# A minibinder against a Desulfitibacter lipoyl-binding domain protein

The starting design is an 80-residue minibinder that lays one strand along its target, a lipoyl-binding domain-containing protein from Desulfitibacter, and brings helices against the neighbouring surfaces.

Target: MKKLLRITIEGKTYEVEVEEIGVEGAKSAEISKTAPVPTTAPQIAQTPKETPKVAAEGEIVPAPIPGKVLSIKVKSGDTVAAGQVILILEAMKMENEITAPVDGQIKEILVSEGQSVNSGETLLIIG

Starting design: SNYVVVEIDVDEIVRRSPVYANYKPFIKKMLENGPEERDARAMLRFLRLMIRRAKSARRRRHGRLLFMAVDGILRAHLNQ

The two are predicted to dock like this:
Amino acid sequence: MKKLLRITIEGKTYEVEVEEIGVEGAKSAEISKTAPVPTTAPQIAQTPKETPKVAAEGEIVPAPIPGKVLSIKVKSGDTVAAGQVILILEAMKMENEITAPVDGQIKEILVSEGQSVNSGETLLIIG
Amino acid sequence: SNYVVVEIDVDEIVRRSPVYANYKPFIKKMLENGPEERDARAMLRFLRLMIRRAKSARRRRHGRLLFMAVDGILRAHLNQ
């Protein structure tokens, strides 16, 4: 069975054809195609929690992909805006800008220039 | 040919779930330049963790869509 992924980024649409390969755990059968137009009624919305944030942390900015920290553009104590470039990660053989996902202040930078990081490794914390 | 079509609007995903903002440029580059298998698999591992820890159904669904995008890009590349 084939699937066509229509991926839109920055207003451009890419089409990716994927063929289901017979894996033994082929139970990745996740994406059911039987989903018609859903409802607009309040659904899903399991609105359980509003966990009060405990200090100790802030918003963690993880590396989305393995790479090497090439340059850190901010220092602890700096105020940053969402979308502001905070460091450069060398990944995929290119320099990639990593941005702040939220407004806030840099609480701690946990990496150094030249350091290699894995996907998910914390780069810095914004409070 | 006959396909099941899945729409994945990455711009809207990151707008509504900013925790995923830094995935957009990497997915774009994977689409344009082809993925490196190790990097894509590492992204998939962490995306799976983010989905599991998602604070809301919206974040979980958005993480699954991004997972599907990266996984699909990788599979298409390996079949080339």

Binder residues 4 to 10 pair through their backbone with target Lys2 to Thr8. Helix 2 spans target Ile7, Ile9 and Tyr14 on one side and the Pro64 and Met92 loops on the other. Helix 3 lies by target Ser119 and Gly120, while helix 4 covers target Leu5 and Ile7.

All structures and binding outcomes here are computer predictions, not measurements. Each step mutates the parent, meaning the best design so far.

## The Lys93 loop and the Ile7 face

Step 1 combines D9K and E36Y. Binder Asp9 grazes target Thr8, and Glu36 forms a salt bridge with target Lys93. The variant is predicted to keep the parent's affinity and is not adopted. Tyr36 rests on target Met92, and binder Lys24 gains a salt bridge to target Glu10, so new contacts may offset lost ones.

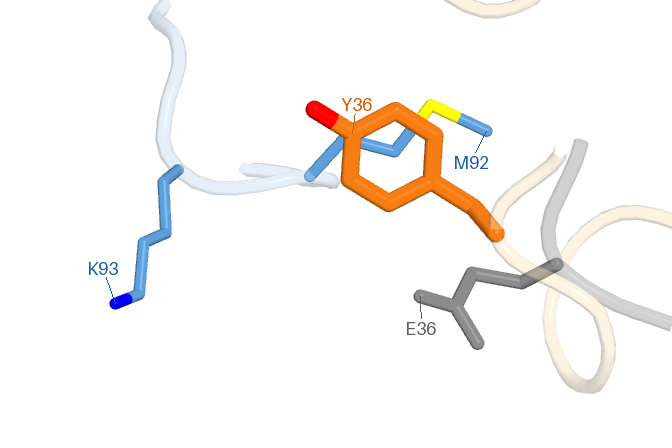
E36Y near target Met92 and Lys93, with the old side chain gray, the new one orange and target residues blue. In every panel, a dashed line is a polar contact in that particular model; the text counts only contacts that most of the models share.

Step 2 pairs L31E with I73V. Both original side chains cover target Ile7, and Leu31 also meets Tyr14. This binder falls far short of the parent in predicted binding. Glu31 keeps only Tyr14, Val73 hardly reaches Ile7, and the binder repositions. Adding charge while thinning the cover on a hydrophobic patch probably hurts, though the mutations cannot be separated.

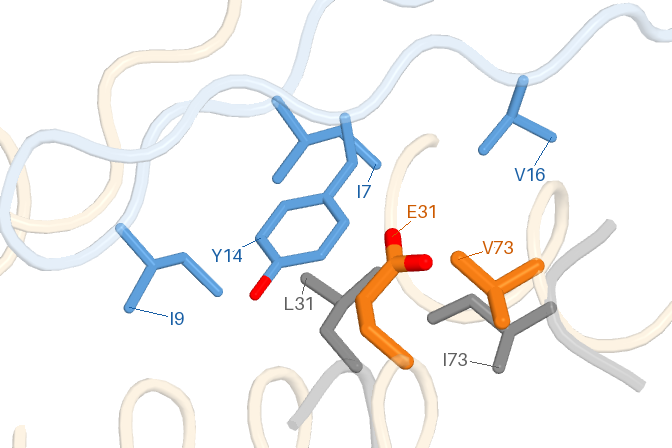
L31E and I73V with target Ile7, Ile9, Tyr14 and Val16.

## Helix 3 and the Ser119 loop

Step 3 is A42G. Binder Ala42 touches target Pro66 and makes a backbone hydrogen bond to Ser119. By the model's reckoning, the variant is a weaker binder. The hydrogen bond survives but the Pro66 contact goes, so the methyl group seems useful in this parent.

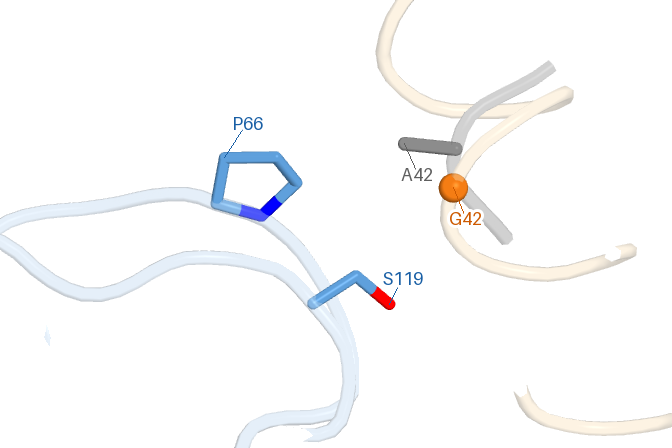
A42G beside target Pro66 and Ser119.

Step 4 brings E36F and F46Y. Binder Glu36 pairs with target Lys93, and Phe46 lies over target Pro62, Ser119 and Gly120. On this prediction, binding would be essentially unchanged, and the parent stays. Phe36 moves to target Met92, as tyrosine did, while Tyr46 repeats the phenylalanine's contacts with no new hydrogen bond.

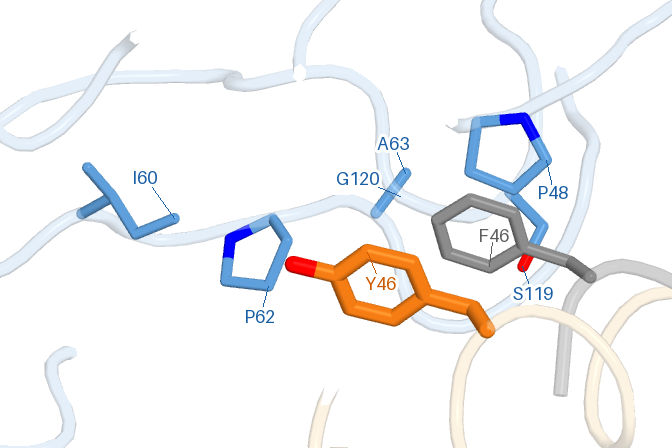
F46Y among target Pro62, Ala63, Ser119 and Gly120.

Step 5, F46T, replaces that same ring over target Pro62, Ser119 and Gly120. The variant is expected to gain affinity and becomes the parent. Thr46 still touches Pro62 and Gly120, and now hydrogen-bonds to Ser119 and the Gly120 backbone. A short side chain probably places its hydroxyl among these polar groups in a way tyrosine cannot.

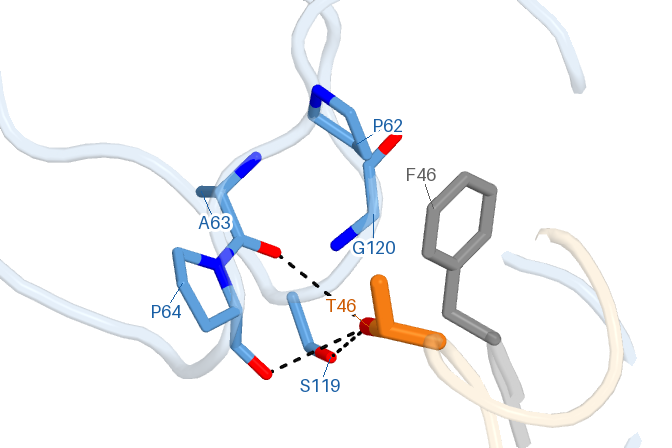
F46T with target Pro62, Ala63, Pro64, Ser119 and Gly120.

## Helix 2 and the N terminus

Step 6 is L31T, where the binder's leucine now spans target Ile7, Ile9 and Tyr14. The modelled binding matches the parent's, and leucine stays. Thr31 holds only Tyr14, just as glutamate did. Losing this Ile7 contact therefore seems insufficient to explain step 2, leaving the charge, I73V or both as suspects.

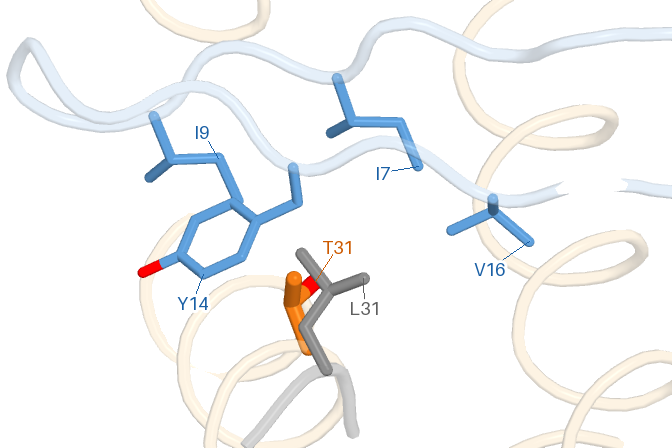
L31T facing target Ile7, Ile9, Tyr14 and Val16.

Step 7 combines V19I and Y23H. Binder Val19 contacts target Pro101, and Tyr23 leans on target Pro64. The model rates the variant about as good a binder as the parent, so neither is kept. Both replacements retain their partners, suggesting that histidine's ring can stand in for tyrosine's against the proline.

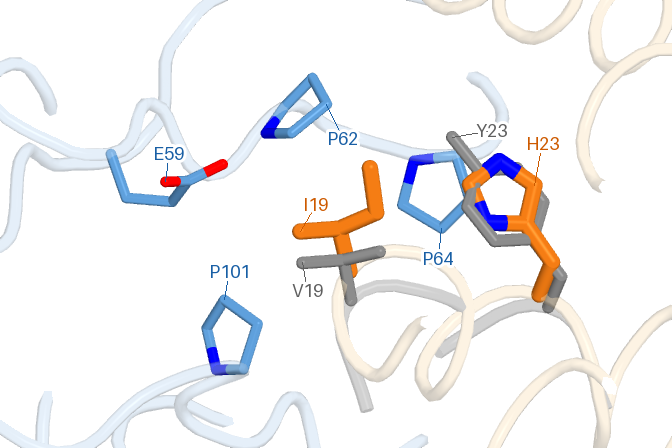
V19I and Y23H with target Glu59, Pro62, Pro64 and Pro101.

Step 8 is N2D, at a binder residue whose backbone hydrogen-bonds to target Lys2. This would make no real difference to predicted binding, and the parent stands. Asp2 makes the same bond, which needs no particular side chain.

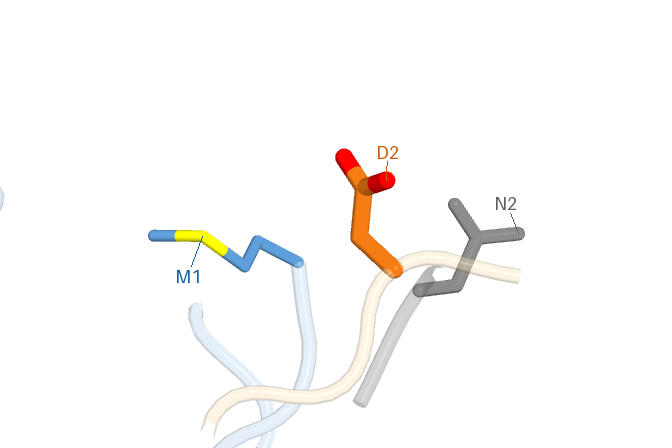
N2D near target Met1, with the old binder laid onto the new pose.

## The Met92 region and the interface rim

Step 9 joins F26R and R53A. Binder Phe26 nestles among target Pro64, Ile65, Ala91, Met92, Met94 and Asn96, whereas Arg53 has no lasting partner. The variant is predicted to lose much affinity. Arg26 finds no stable contact, Ala53 skims Pro64, and the binder moves, breaking Asn22's hydrogen bonds to target Thr99. Swapping a ring for a charge in this largely nonpolar site is the likelier cause, though it is not tested alone.

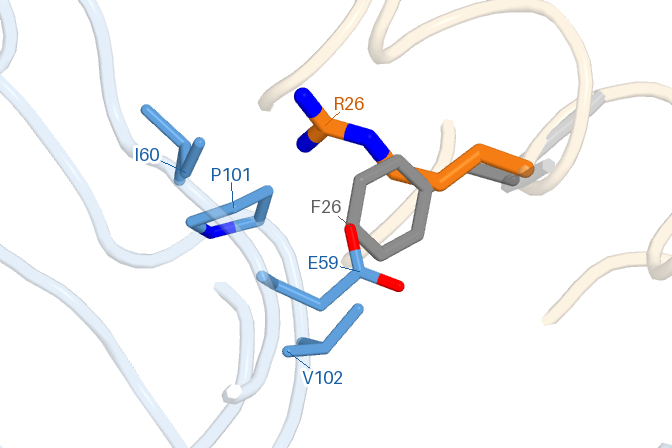
F26R with target Glu59, Ile60, Pro101 and Val102, the old binder laid onto the new pose.

Step 10 makes R52A and A76V. Binder Arg52 has no persistent target contact, and Ala76 just brushes target Val16 and Glu17. The pair greatly underperforms the parent in computed binding. Contacts at both positions are unchanged, yet the binder settles differently and loses hydrogen bonds to target Tyr14 and Ser119. The local contacts do not explain why.

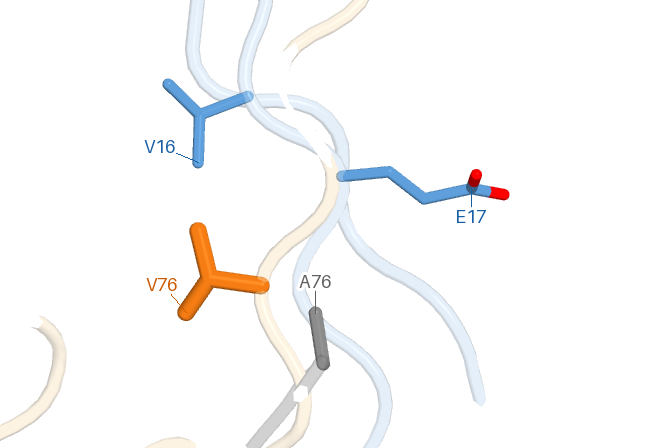
A76V beside target Val16 and Glu17.

Step 11 tries D11E and R45H. Binder Asp11 touches target Ile9 and hydrogen-bonds to the backbone of Glu10 and Gly11, while Arg45 has no regular partner. By the model's reckoning, this binder equals the parent, which is retained. Glu11 engages only Glu10, and His45 lightly meets target Ser119. The turn apparently tolerates a longer acid.

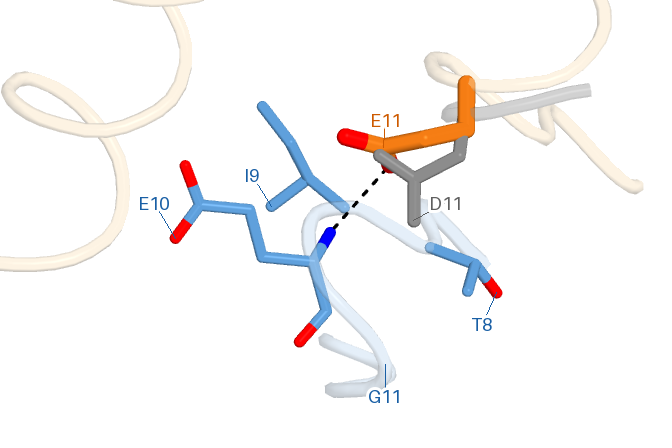
D11E against target Thr8, Ile9, Glu10 and Gly11.

Step 12 is D39E, where the binder's aspartate rests against target Met92. On this prediction, binding would weaken. Glu39 adds a hydrogen bond to the Met92 backbone, but binder Met30 loses Met92 and binder Glu32 leaves target Tyr14. The longer side chain may gain its bond at the expense of helix 2's seating.

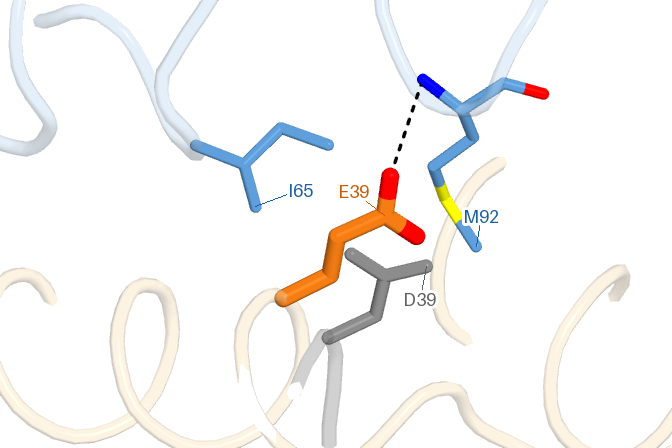
D39E with target Ile65 and Met92.

## Helices 3 and 4 and the paired strand

Step 13 combines A42G with A57P. Binder Ala42 still contacts target Pro66 and Ser119, and Ala57 in helix 4 has no steady partner. The variant is predicted to gain affinity, and both mutations are carried forward. Gly42 keeps only its backbone bond, Pro57 makes no lasting contact, and Thr46 loses its hydrogen bond to Ser119, so contacts do not explain the gain. Since A42G alone was unfavourable beside Phe46, either the proline or the changed background may be responsible.

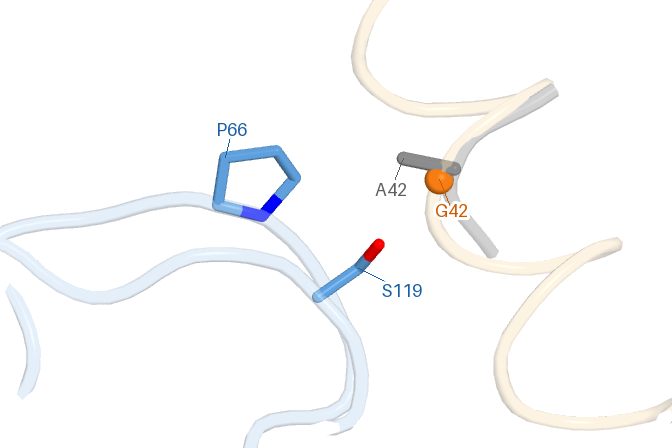
A42G next to target Pro66 and Ser119.

Step 14, R61E, reverses a helix 4 charge that has no sustained contact with the target. This binder matches the parent in modelled binding and is set aside. Glu61 is equally unengaged, which probably explains the indifference.

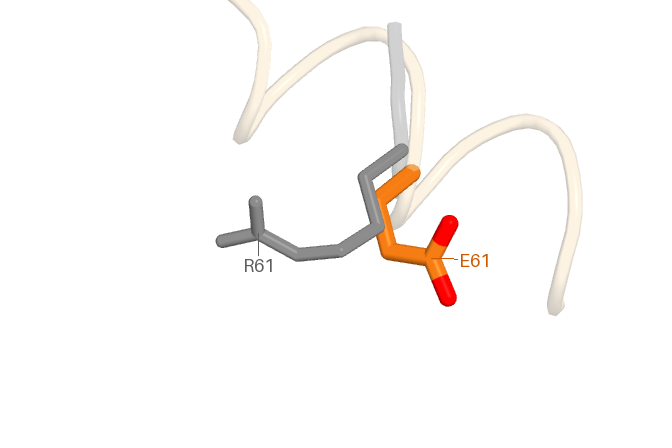
R61E, with no target residue close enough to be drawn.

Step 15 pairs V4Y with T46S. Binder Val4 touches target Met1 and pairs with the Lys2 and Leu4 backbone. Thr46 contacts target Pro62 and hydrogen-bonds to the Ala63 and Gly120 backbone. The model makes this a stronger binder, and it becomes the parent. Tyr4 preserves the pairing, adds contact with target Lys3 and hydrogen-bonds to Glu20. Ser46 keeps the Ala63 bond and meets Pro64 and Ser119, while binder Leu49 reaches Gly120. Either the tyrosine's reach or a closer fit of helix 3 could contribute.

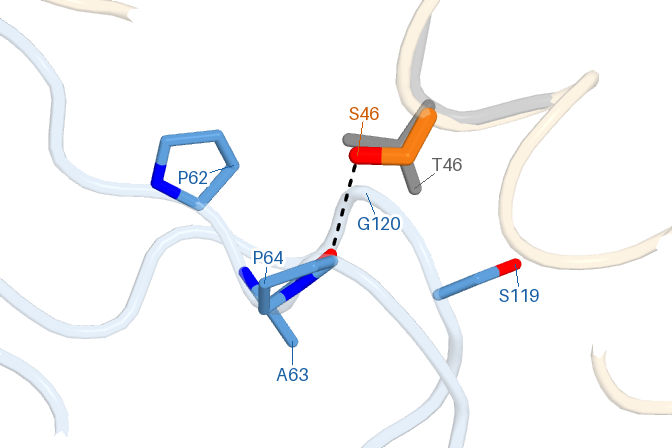
T46S among target Pro62, Ala63, Pro64, Ser119 and Gly120, with the old binder laid onto the new pose.

## Around Pro64, Gly120 and Val16

Step 16 is F26Y, where the binder's ring contacts target Pro64, Ile65, Met92, Asn96 and Ile98. The mutation would make predicted binding far weaker. Tyr26 loses Ile98, and further along helix 2 Glu32 parts from target Tyr14. The site probably has neither room nor a partner for the hydroxyl, consistent with the arginine result.

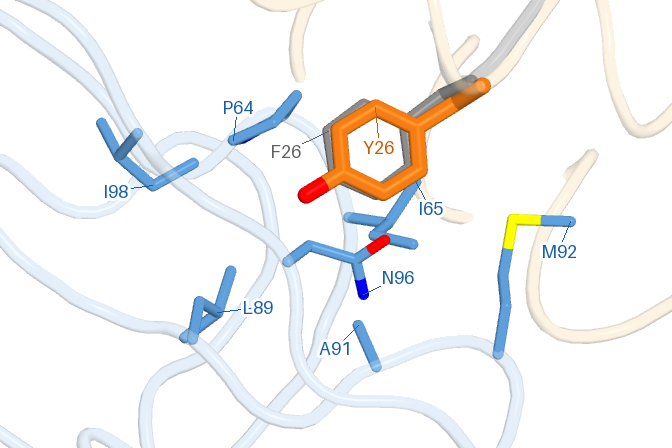
F26Y surrounded by target Pro64, Ile65, Leu89, Ala91, Met92, Asn96 and Ile98.

Step 17 combines L49P and A76L. Binder Leu49 lies against target Gly120, and Ala76 skims target Val16 and Glu17. The variant is expected to lose affinity. Leu76 gains a firmer contact with Val16, but Pro49 loses Gly120. Proline may distort helix 3, although both variants that enlarge residue 76 fare poorly, so that change could share the blame.

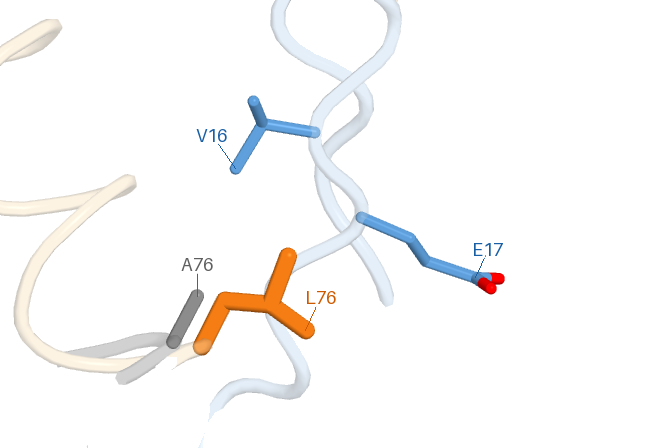
A76L beside target Val16 and Glu17.

Step 18 is Y23N, replacing the binder ring that leans on target Pro64. This variant underperforms the parent in predicted binding. Asn23 scarcely reaches the proline, and helix 2 loses contacts with target Ile9 and Tyr14. As histidine was tolerated alongside V19I, a flat ring is probably what matters.

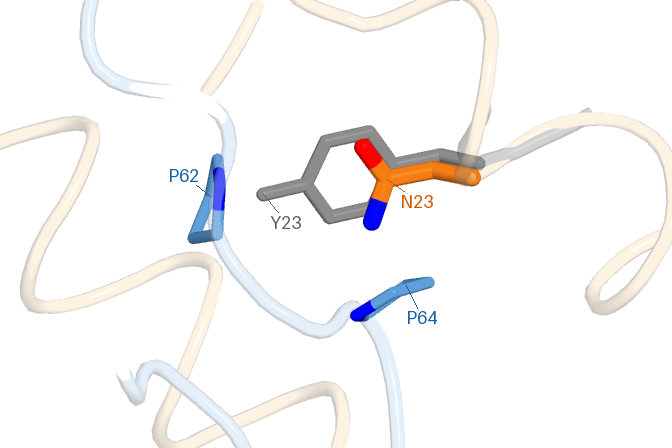
Y23N near target Pro62 and Pro64.

## What the target wants

The best design comes from step 15 and carries V4Y, A42G, F46S and A57P. It is predicted to bind far better than the start, with a confidently modelled interface.

Final design: SNYYVVEIDVDEIVRRSPVYANYKPFIKKMLENGPEERDARGMLRSLRLMIRRAKSPRRRRHGRLLFMAVDGILRAHLNQ

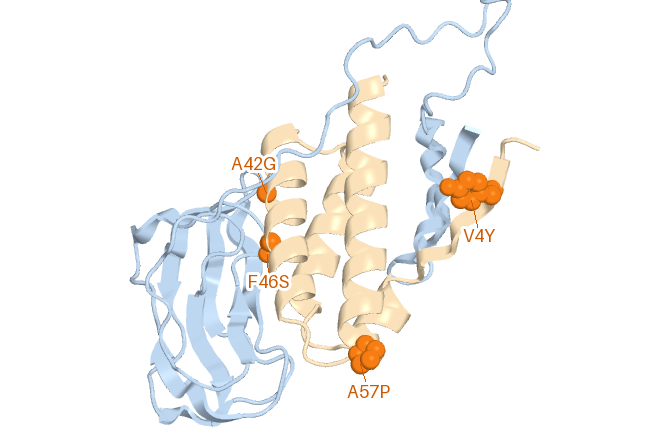
The final complex, with the target pale blue, the binder pale orange and side chains that differ from the start as orange spheres.

The predictions favor a binder that keeps its backbone pairing with target Lys2 to Thr8 and seats helix 2 firmly. Binder position 26 prefers phenylalanine among target Pro64, Ile65, Met92 and Ile98, and position 23 a ring against Pro64. Position 46 favors a small hydroxyl side chain able to reach the backbone around target Ala63 and Gly120. Tyr4 and the Gly42 and Pro57 pair belong to the best design, but their individual benefits are unresolved.

The predictions argue against polar or charged groups at binder position 26, asparagine at 23 and a longer acid at 39. On the weaker evidence of paired mutations, they also discourage charge at 31 with a smaller residue at 73, proline at 49 and extra bulk at 76. Binder positions 2, 36 and 61 appear tolerant of the changes tried, and a new hydrogen bond seems worth little if it unsettles the packing nearby.